# Replacements in a minibinder against a DUF1330 domain-containing protein

The target was a DUF1330 domain-containing protein from Pseudomonadota.

Target sequence: MVTTPAPSWAGEAKPAAYAIVELDVRQPQDFAREFFPRVAEVFAKAGGTFLARPGAPTAVDGTPPGRVAVIRFDTREIAVATFASDAYREARKIGDRYADFRIFIVEGQVP

Starting binder sequence: MTLRELLREVAQHPKALRILGQILAFLGFFIPDDNPKLQRFEEIISKGRLSEEDKREIIQLIVDLAEEIGEEDGRALFRFIERLMERVSQ

Backbone model:
């Protein structure tokens, strides 16, 4: 792609970041009632948006987790700070009762 | 305030698509992924913008889905939406 360089006042464009949330939810109704509203608030405050809601993935190879969500953040730094926040950690104490989590963050390509 | 009235406020909000995405995620814990109303809801918001007809259709879809999940879970949905709207209002 041929593009004009960014203006001098702007730094290098930062790619979006994607949190990949793998879930095995033992009690979906309790998870949704007691945990999800708290964490949804944390993500919304940080500007996070669901690109894929927590749902059953389609397997290509191997056994996938029960549910996968994808959450977009404006930058990797924002995503990391969100999951490191006190608000997230407090919500996770509730969430840990009802599910097992495996979460990691990847950066997208710079447009 | 009724669920329908609350959803009209959601649909007019500048962050409507983000709020609706969270409502869809919440409902997904109660409703199977292959439910046609849930699929239609997801299809509409995936367009990235909402026409007035889309807003009317989405409101009716959510009302119908709230009835499908039962009174207790429908009240939980209502409280969830209220919480979302309170946070984005201030």
């Amino acid at each position: 792609m041929v593009t004009t360089p960014a203006p001098s006042w702007a730094g290098e464009a930062k790619p979006a970041a994607y949190a990949i949330v793998e879930l095995d939810v033992r009690q979906p109704q309790d998870f949704a009632r007691e945990f999800f509203p708290r964490v949804a608030e944390v993500f919304a405050k940080a500007g996070g948006t669901f690109l894929a809601r927590p749902g059953a993935p389609t397997a290509v190879d191997g056994t996938p987790p029960g549910r996968v969500a994808v959450i977009r953040f404006d930058t990797r730094e924002i995503a990391v700070a969100t999951f490191a926040s006190d608000a997230y950690r407090e919500a996770r104490k509730i969430g840990d009762r009802y599910a097992d989590f495996r979460i990691f963050i990847v950066e997208g390509q710079v447009p | 305030m009724t669920l329908r009235e609350l959803l009209r406020e959601v649909a007019q909000h500048p962050k409507a698509l983000r709020i609706l995405g969270q409502i869809l995620a919440f409902l997904g814990f109660f409703i199977p992924d292959d439910n046609p109303k849930l699929q239609r809801f997801e299809e509409i918001i995936s367009k990235g913008r909402l026409s007035e007809e889309d807003k009317r259709e989405i409101i009716q879809l959510i009302v119908d889905l709230a009835e499908e999940i039962g009174e207790e879970d429908g009240r939980a949905l209502f409280r969830f939406i209220e919480r979302l709207m309170e946070r984005v209002s201030q």

All structures and binding effects described here were predicted computationally, and none was measured experimentally.

## Phe80Tyr

The Phe80Tyr change was predicted to hurt binding relative to the starting design, which served as the template. In binder helix 5, Phe80 lay against target Phe36, Pro37 and Ala40. Tyrosine lost the Ala40 contact, as did binder Gln22, suggesting that the added hydroxyl fitted this nonpolar patch poorly.

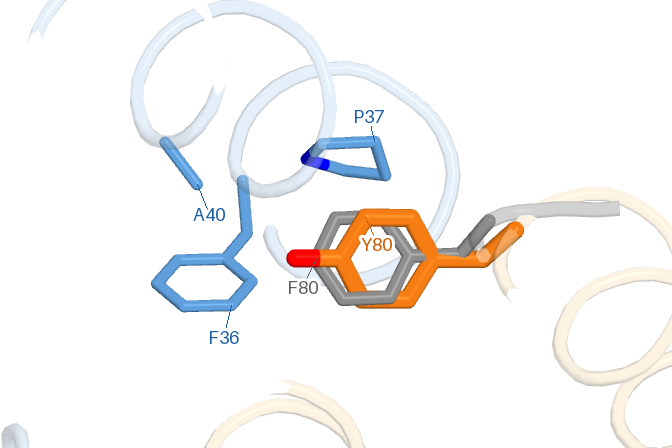
Phe80Tyr, with the old side chain in gray, the new one in orange, and target Phe36, Pro37 and Ala40 in blue. In every panel, a dashed line is a polar contact in that particular model; the discussion ignores those that don't recur across predictions.

## Arg87Glu

In the computational screen, Arg87Glu was predicted to leave binding essentially unchanged. Both side chains touched target Glu41 from helix 5, although glutamate brought like charges together. Charge at this position apparently mattered little, and the template was kept.

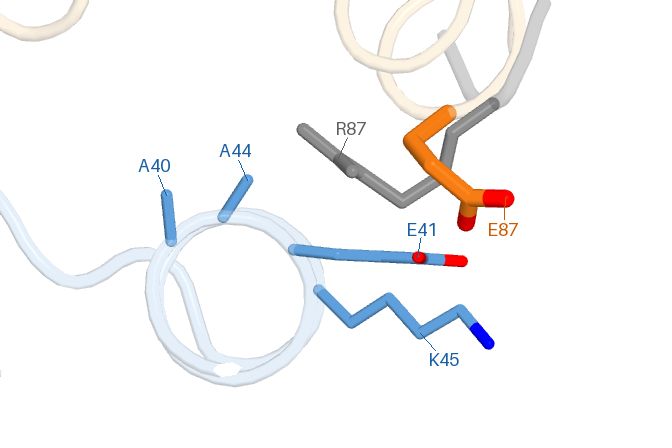
Arg87Glu with target Glu41, Ala44 and Lys45.

## Gly28Asp

Relative to the template, Gly28Asp was expected to be highly detrimental to binding. In helix 2, a backbone hydrogen bond to target Arg67 gave way to a salt bridge, while binder Gln22 and Ala25 lost target Ala40 and Phe50, respectively. Accommodating the carboxylate may have displaced the helix.

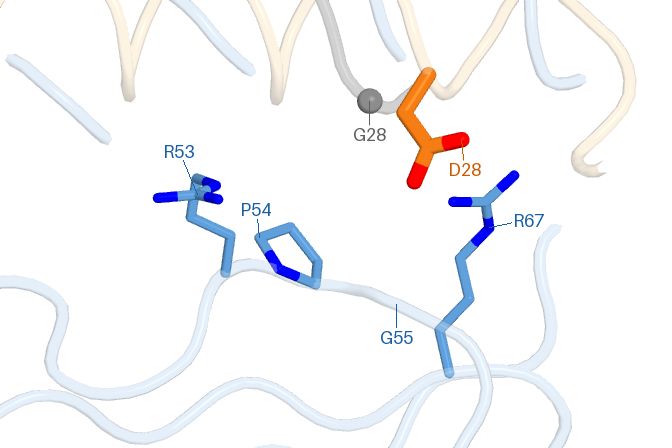
Gly28Asp with target Arg53, Pro54 and Arg67.

## Phe29Trp

Set against the template, the Phe29Trp design showed far inferior predicted binding. Phe29, in helix 2, nestled among target Phe31, Ala32, Phe36, Pro54 and Arg67. Tryptophan also reached target Val25, but binder Gln22 and Gly28 lost their hydrogen bonds, so the larger ring probably disturbed the seating of the helix.

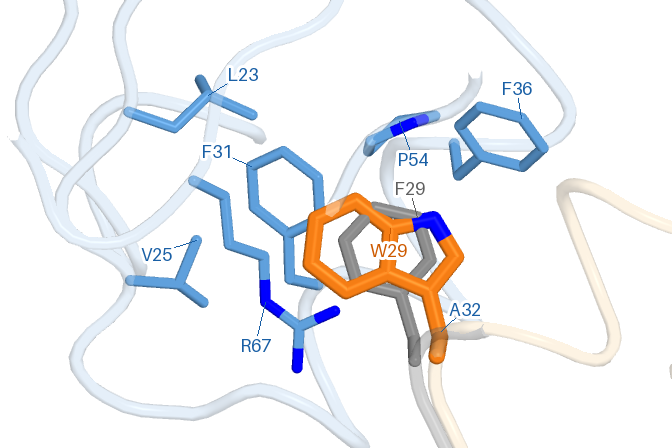
Phe29Trp among target Val25, Phe31, Phe36, Pro54 and Arg67.

## Gly28Tyr

The computed affinity of the Gly28Tyr design appeared much lower than the template's. Tyrosine preserved the backbone hydrogen bond to target Arg67 and leaned on target Arg53, which lost its salt bridge to binder Asp33 and its contact with binder Leu38. The ring may have crowded that arginine.

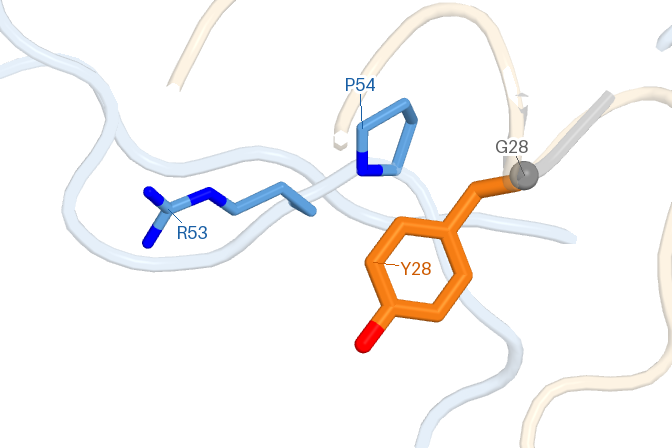
Gly28Tyr beside target Arg53 and Pro54.

## Asp33Thr

For modelled binding, Asp33Thr was very harmful. From a binder loop, Asp33 formed a salt bridge with target Arg53 and a hydrogen bond to the backbone of target Ala56. Threonine, uncharged and branched, made no lasting target contact, and helix 2 also lost contacts.

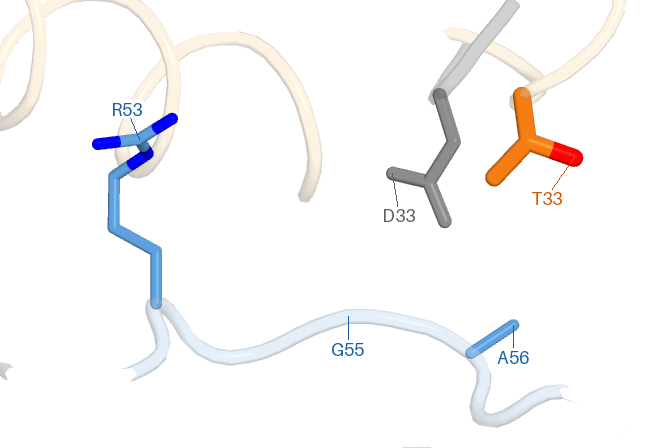
Asp33Thr with target Arg53, Gly55 and Ala56.

## Asp33Asn

The Asp33Asn change was predicted to hurt binding severely. Asparagine resembles aspartate in shape, yet it lost both polar interactions and only grazed target Ala56. Together with the threonine result, this suggested that the loop needed the negative charge.

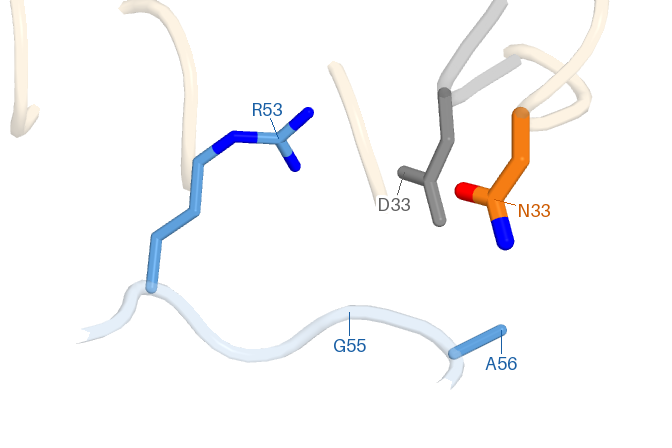
Asp33Asn with target Arg53, Gly55 and Ala56.

## Ala25Leu

In the screen, Ala25Leu was predicted to weaken binding greatly. The alanine methyl in helix 2 faced target Phe36 and Phe50. Leucine added target Pro54, but the binder's Gln22 hydrogen bond and Asp33 salt bridge disappeared, as though the extra bulk held the surfaces apart.

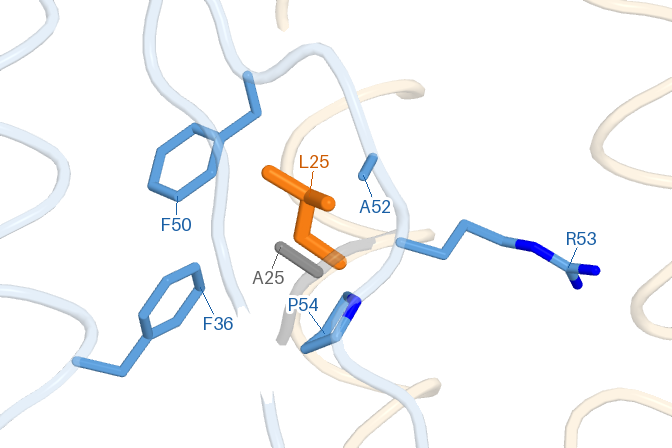
Ala25Leu among target Phe36, Phe50, Arg53 and Pro54.

## Gly28Glu

Gly28Glu was expected to be detrimental to binding relative to the template. Glutamate formed a salt bridge with target Arg53, but the backbone bond to target Arg67 was lost and helix 2 no longer touched target Phe50. The new ion pair apparently did not repay these losses.

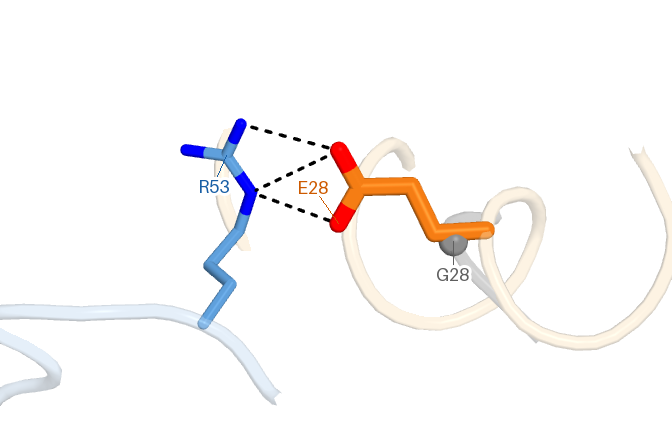
Gly28Glu beside target Arg53.

## Phe80Val

Compared with the template, the Phe80Val design was inferior in predicted binding. Of target Phe36, Pro37 and Ala40, valine reached only Pro37. Binder Leu84 picked up the Ala40 contact, but valine seemed too short to replace the ring.

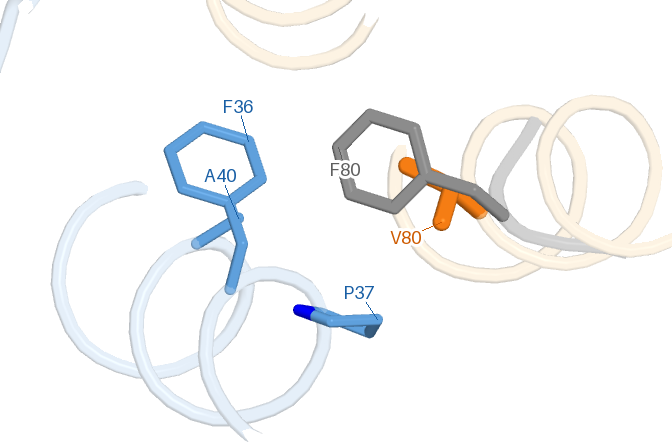
Phe80Val with target Phe36, Pro37 and Ala40.

## Gln22Phe

The modelled affinity of the Gln22Phe design appeared much higher than the template's. Gln22, in helix 2, had touched target Ala40 and Phe50 and hydrogen-bonded to the Ala40 backbone. Phenylalanine gave up that bond but extended the packing to target Phe43 and Ala44, probably burying this hydrophobic surface more fully. This design became the template.

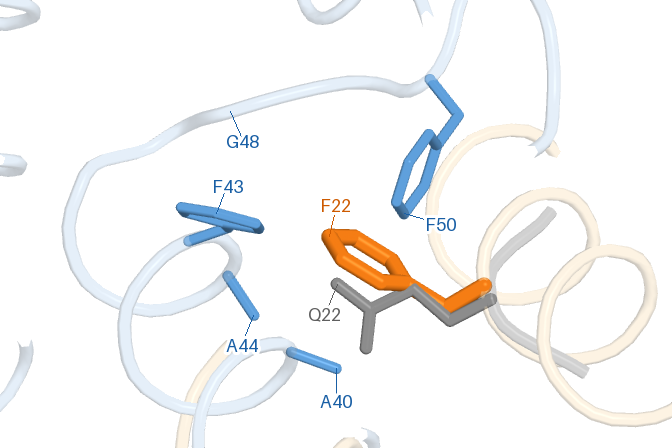
Gln22Phe among target Ala40, Phe43, Ala44 and Phe50.

## Ala25Val

For predicted binding, Ala25Val was harmful on the new template. Valine kept alanine's contacts with target Phe36 and Phe50 and added target Arg53 and Pro54. No lost contact explained the decline, although crowding would be consistent with the leucine result.

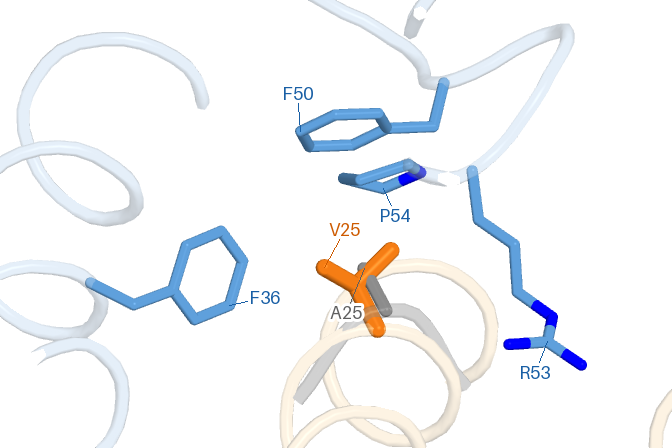
Ala25Val among target Phe36, Phe50, Arg53 and Pro54.

## Leu84Lys

The Leu84Lys change hurt computed binding. Either side chain, in helix 5, only brushed target Ala40 and Ala44. A charge beside this nonpolar patch may have been unfavorable, and binder Arg83 also lost its contact with target Glu41.

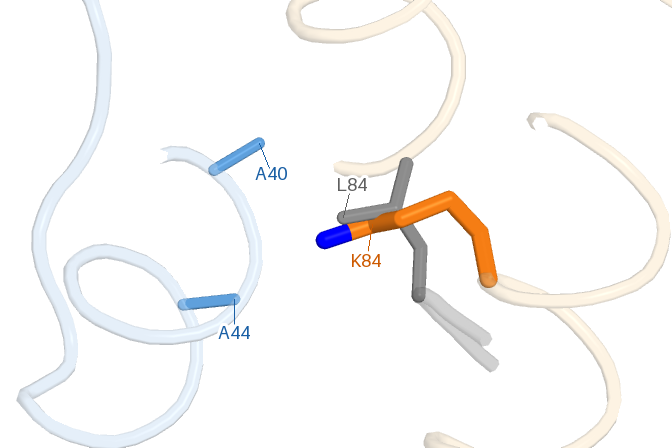
Leu84Lys near target Ala40 and Ala44.

## Arg18Gln

In the screen, Arg18Gln was predicted to leave binding about the same. Like arginine, glutamine reached from helix 2 to hydrogen-bond with the backbone of target Ala44 and Gly48, so the positive charge seemed dispensable. The replacement was not carried forward.

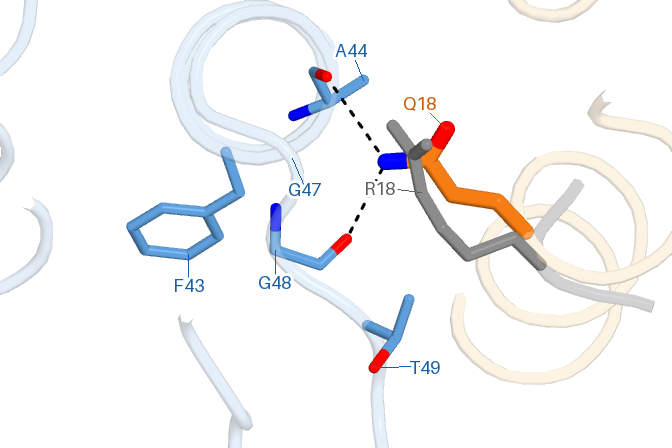
Arg18Gln with target Ala44, Gly47, Gly48 and Thr49.

## Phe29Ile

Relative to the template, Phe29Ile was expected to be detrimental to binding. Isoleucine retained target Phe31, Ala32 and Phe36 and gained target Pro28, but stopped packing against target Pro54 and Arg67. A new backbone hydrogen bond to Arg67 apparently could not make up for the missing flat ring.

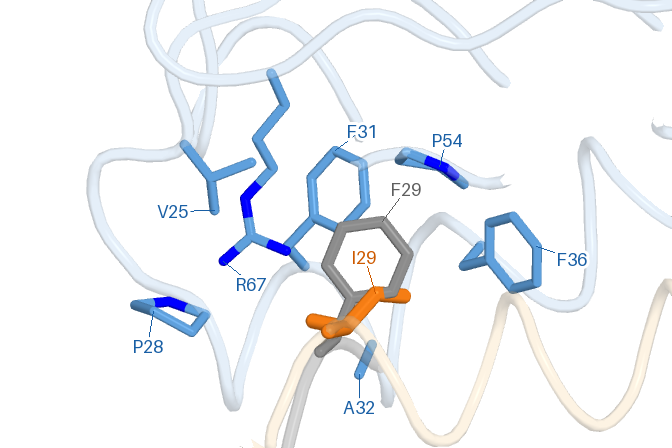
Phe29Ile among target Pro28, Phe31, Phe36, Pro54 and Arg67.

## Ala25Gln

Set against the template, the Ala25Gln design had inferior modelled binding. Glutamine kept alanine's contacts and added hydrogen bonds to target Arg67 and the backbone of target Ala52. However, binder Phe29 lost target Pro54 and binder Asp33 lost its salt bridge, again suggesting too little room.

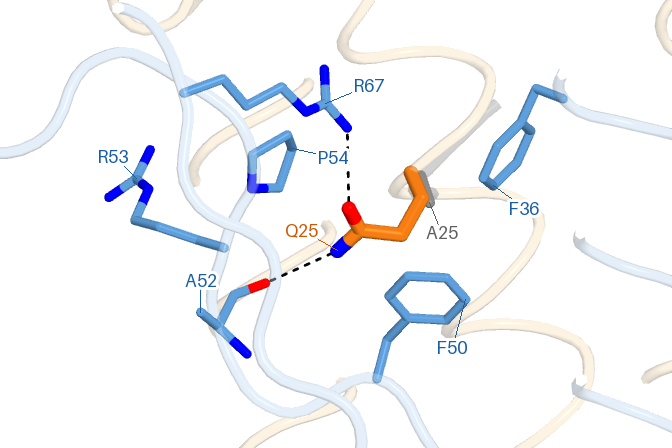
Ala25Gln with target Phe36, Phe50, Ala52 and Arg67.

## Ala25Glu

The predicted affinity of the Ala25Glu design appeared far lower than the template's. Glutamate caused the same losses as glutamine without forming its hydrogen bonds. Burying a charge against target Phe36 and Phe50 probably added to the cost of the bulk.

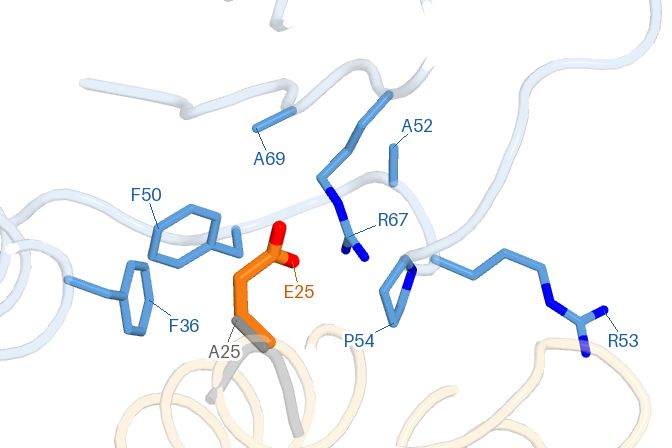
Ala25Glu with target Phe36, Phe50, Arg53 and Arg67.

## Gly28Ser

For computed binding, Gly28Ser was beneficial. In this template, glycine made only glancing contact with target Arg53 and Arg67. Serine hydrogen-bonded to Arg53, touched target Pro54 and bonded to Arg67 through its backbone, while binder Phe29 gained target Leu23. Serine was presumably small enough to add a polar contact without displacing its neighbors, and this design became the template.

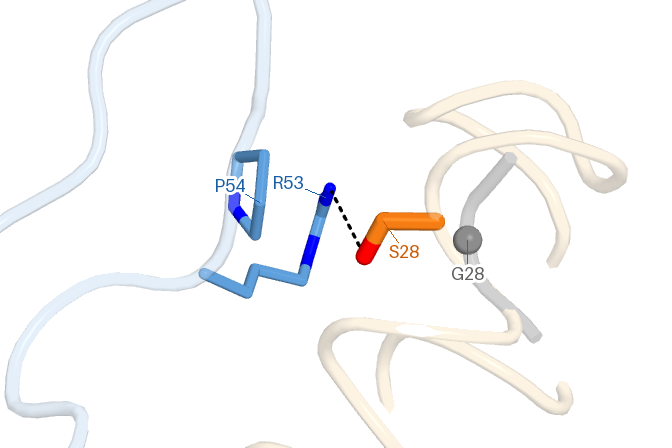
Gly28Ser beside target Arg53 and Pro54.

## Asp73Gln

The Asp73Gln change was about neutral for predicted binding. Helix 5 lost a salt bridge to target Arg33, and glutamine only skimmed that residue and target Gln29. The pair apparently contributed little, and the template was retained.

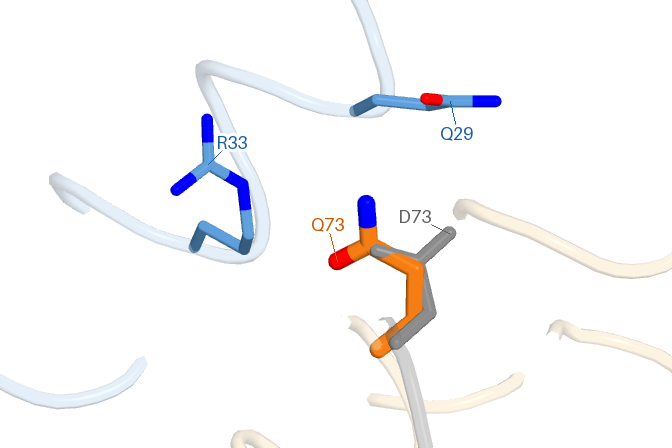
Asp73Gln near target Gln29 and Arg33.

## Gln22Phe + Gly28Ser

The best design overall carried Gln22Phe + Gly28Ser. It was predicted to bind far better than the starting design, and its interface was modelled with confidence.

Final binder sequence: MTLRELLREVAQHPKALRILGFILAFLSFFIPDDNPKLQRFEEIISKGRLSEEDKREIIQLIVDLAEEIGEEDGRALFRFIERLMERVSQ

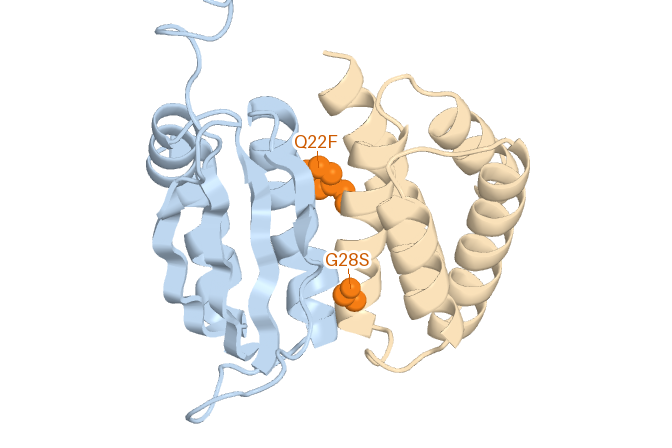
The whole final complex, with the target in pale blue, the binder in pale orange, and the Gln22Phe + Gly28Ser side chains as orange spheres.

The predictions favored a binder that covered the target's hydrophobic face with phenylalanines: position 22 against target Ala40, Phe43, Ala44 and Phe50, position 29 between target Phe31, Phe36 and Pro54, and position 80 over target Phe36, Pro37 and Ala40. They also favored engaging target Arg53 with a charged aspartate at binder position 33 and a small, polar serine at 28. Alanine was preferred to every larger residue tried at 25, and leucine to lysine at 84, whereas positions 18, 73 and 87 each tolerated the one replacement tested.

The models disfavored bulk or charge at binder position 25, acidic or aromatic side chains at 28, neutral substitutes at 33, and the larger or aliphatic alternatives to phenylalanine at 29 and 80. Extra contacts generally did not help when they came at the expense of helix 2 packing or the salt bridge between binder Asp33 and target Arg53.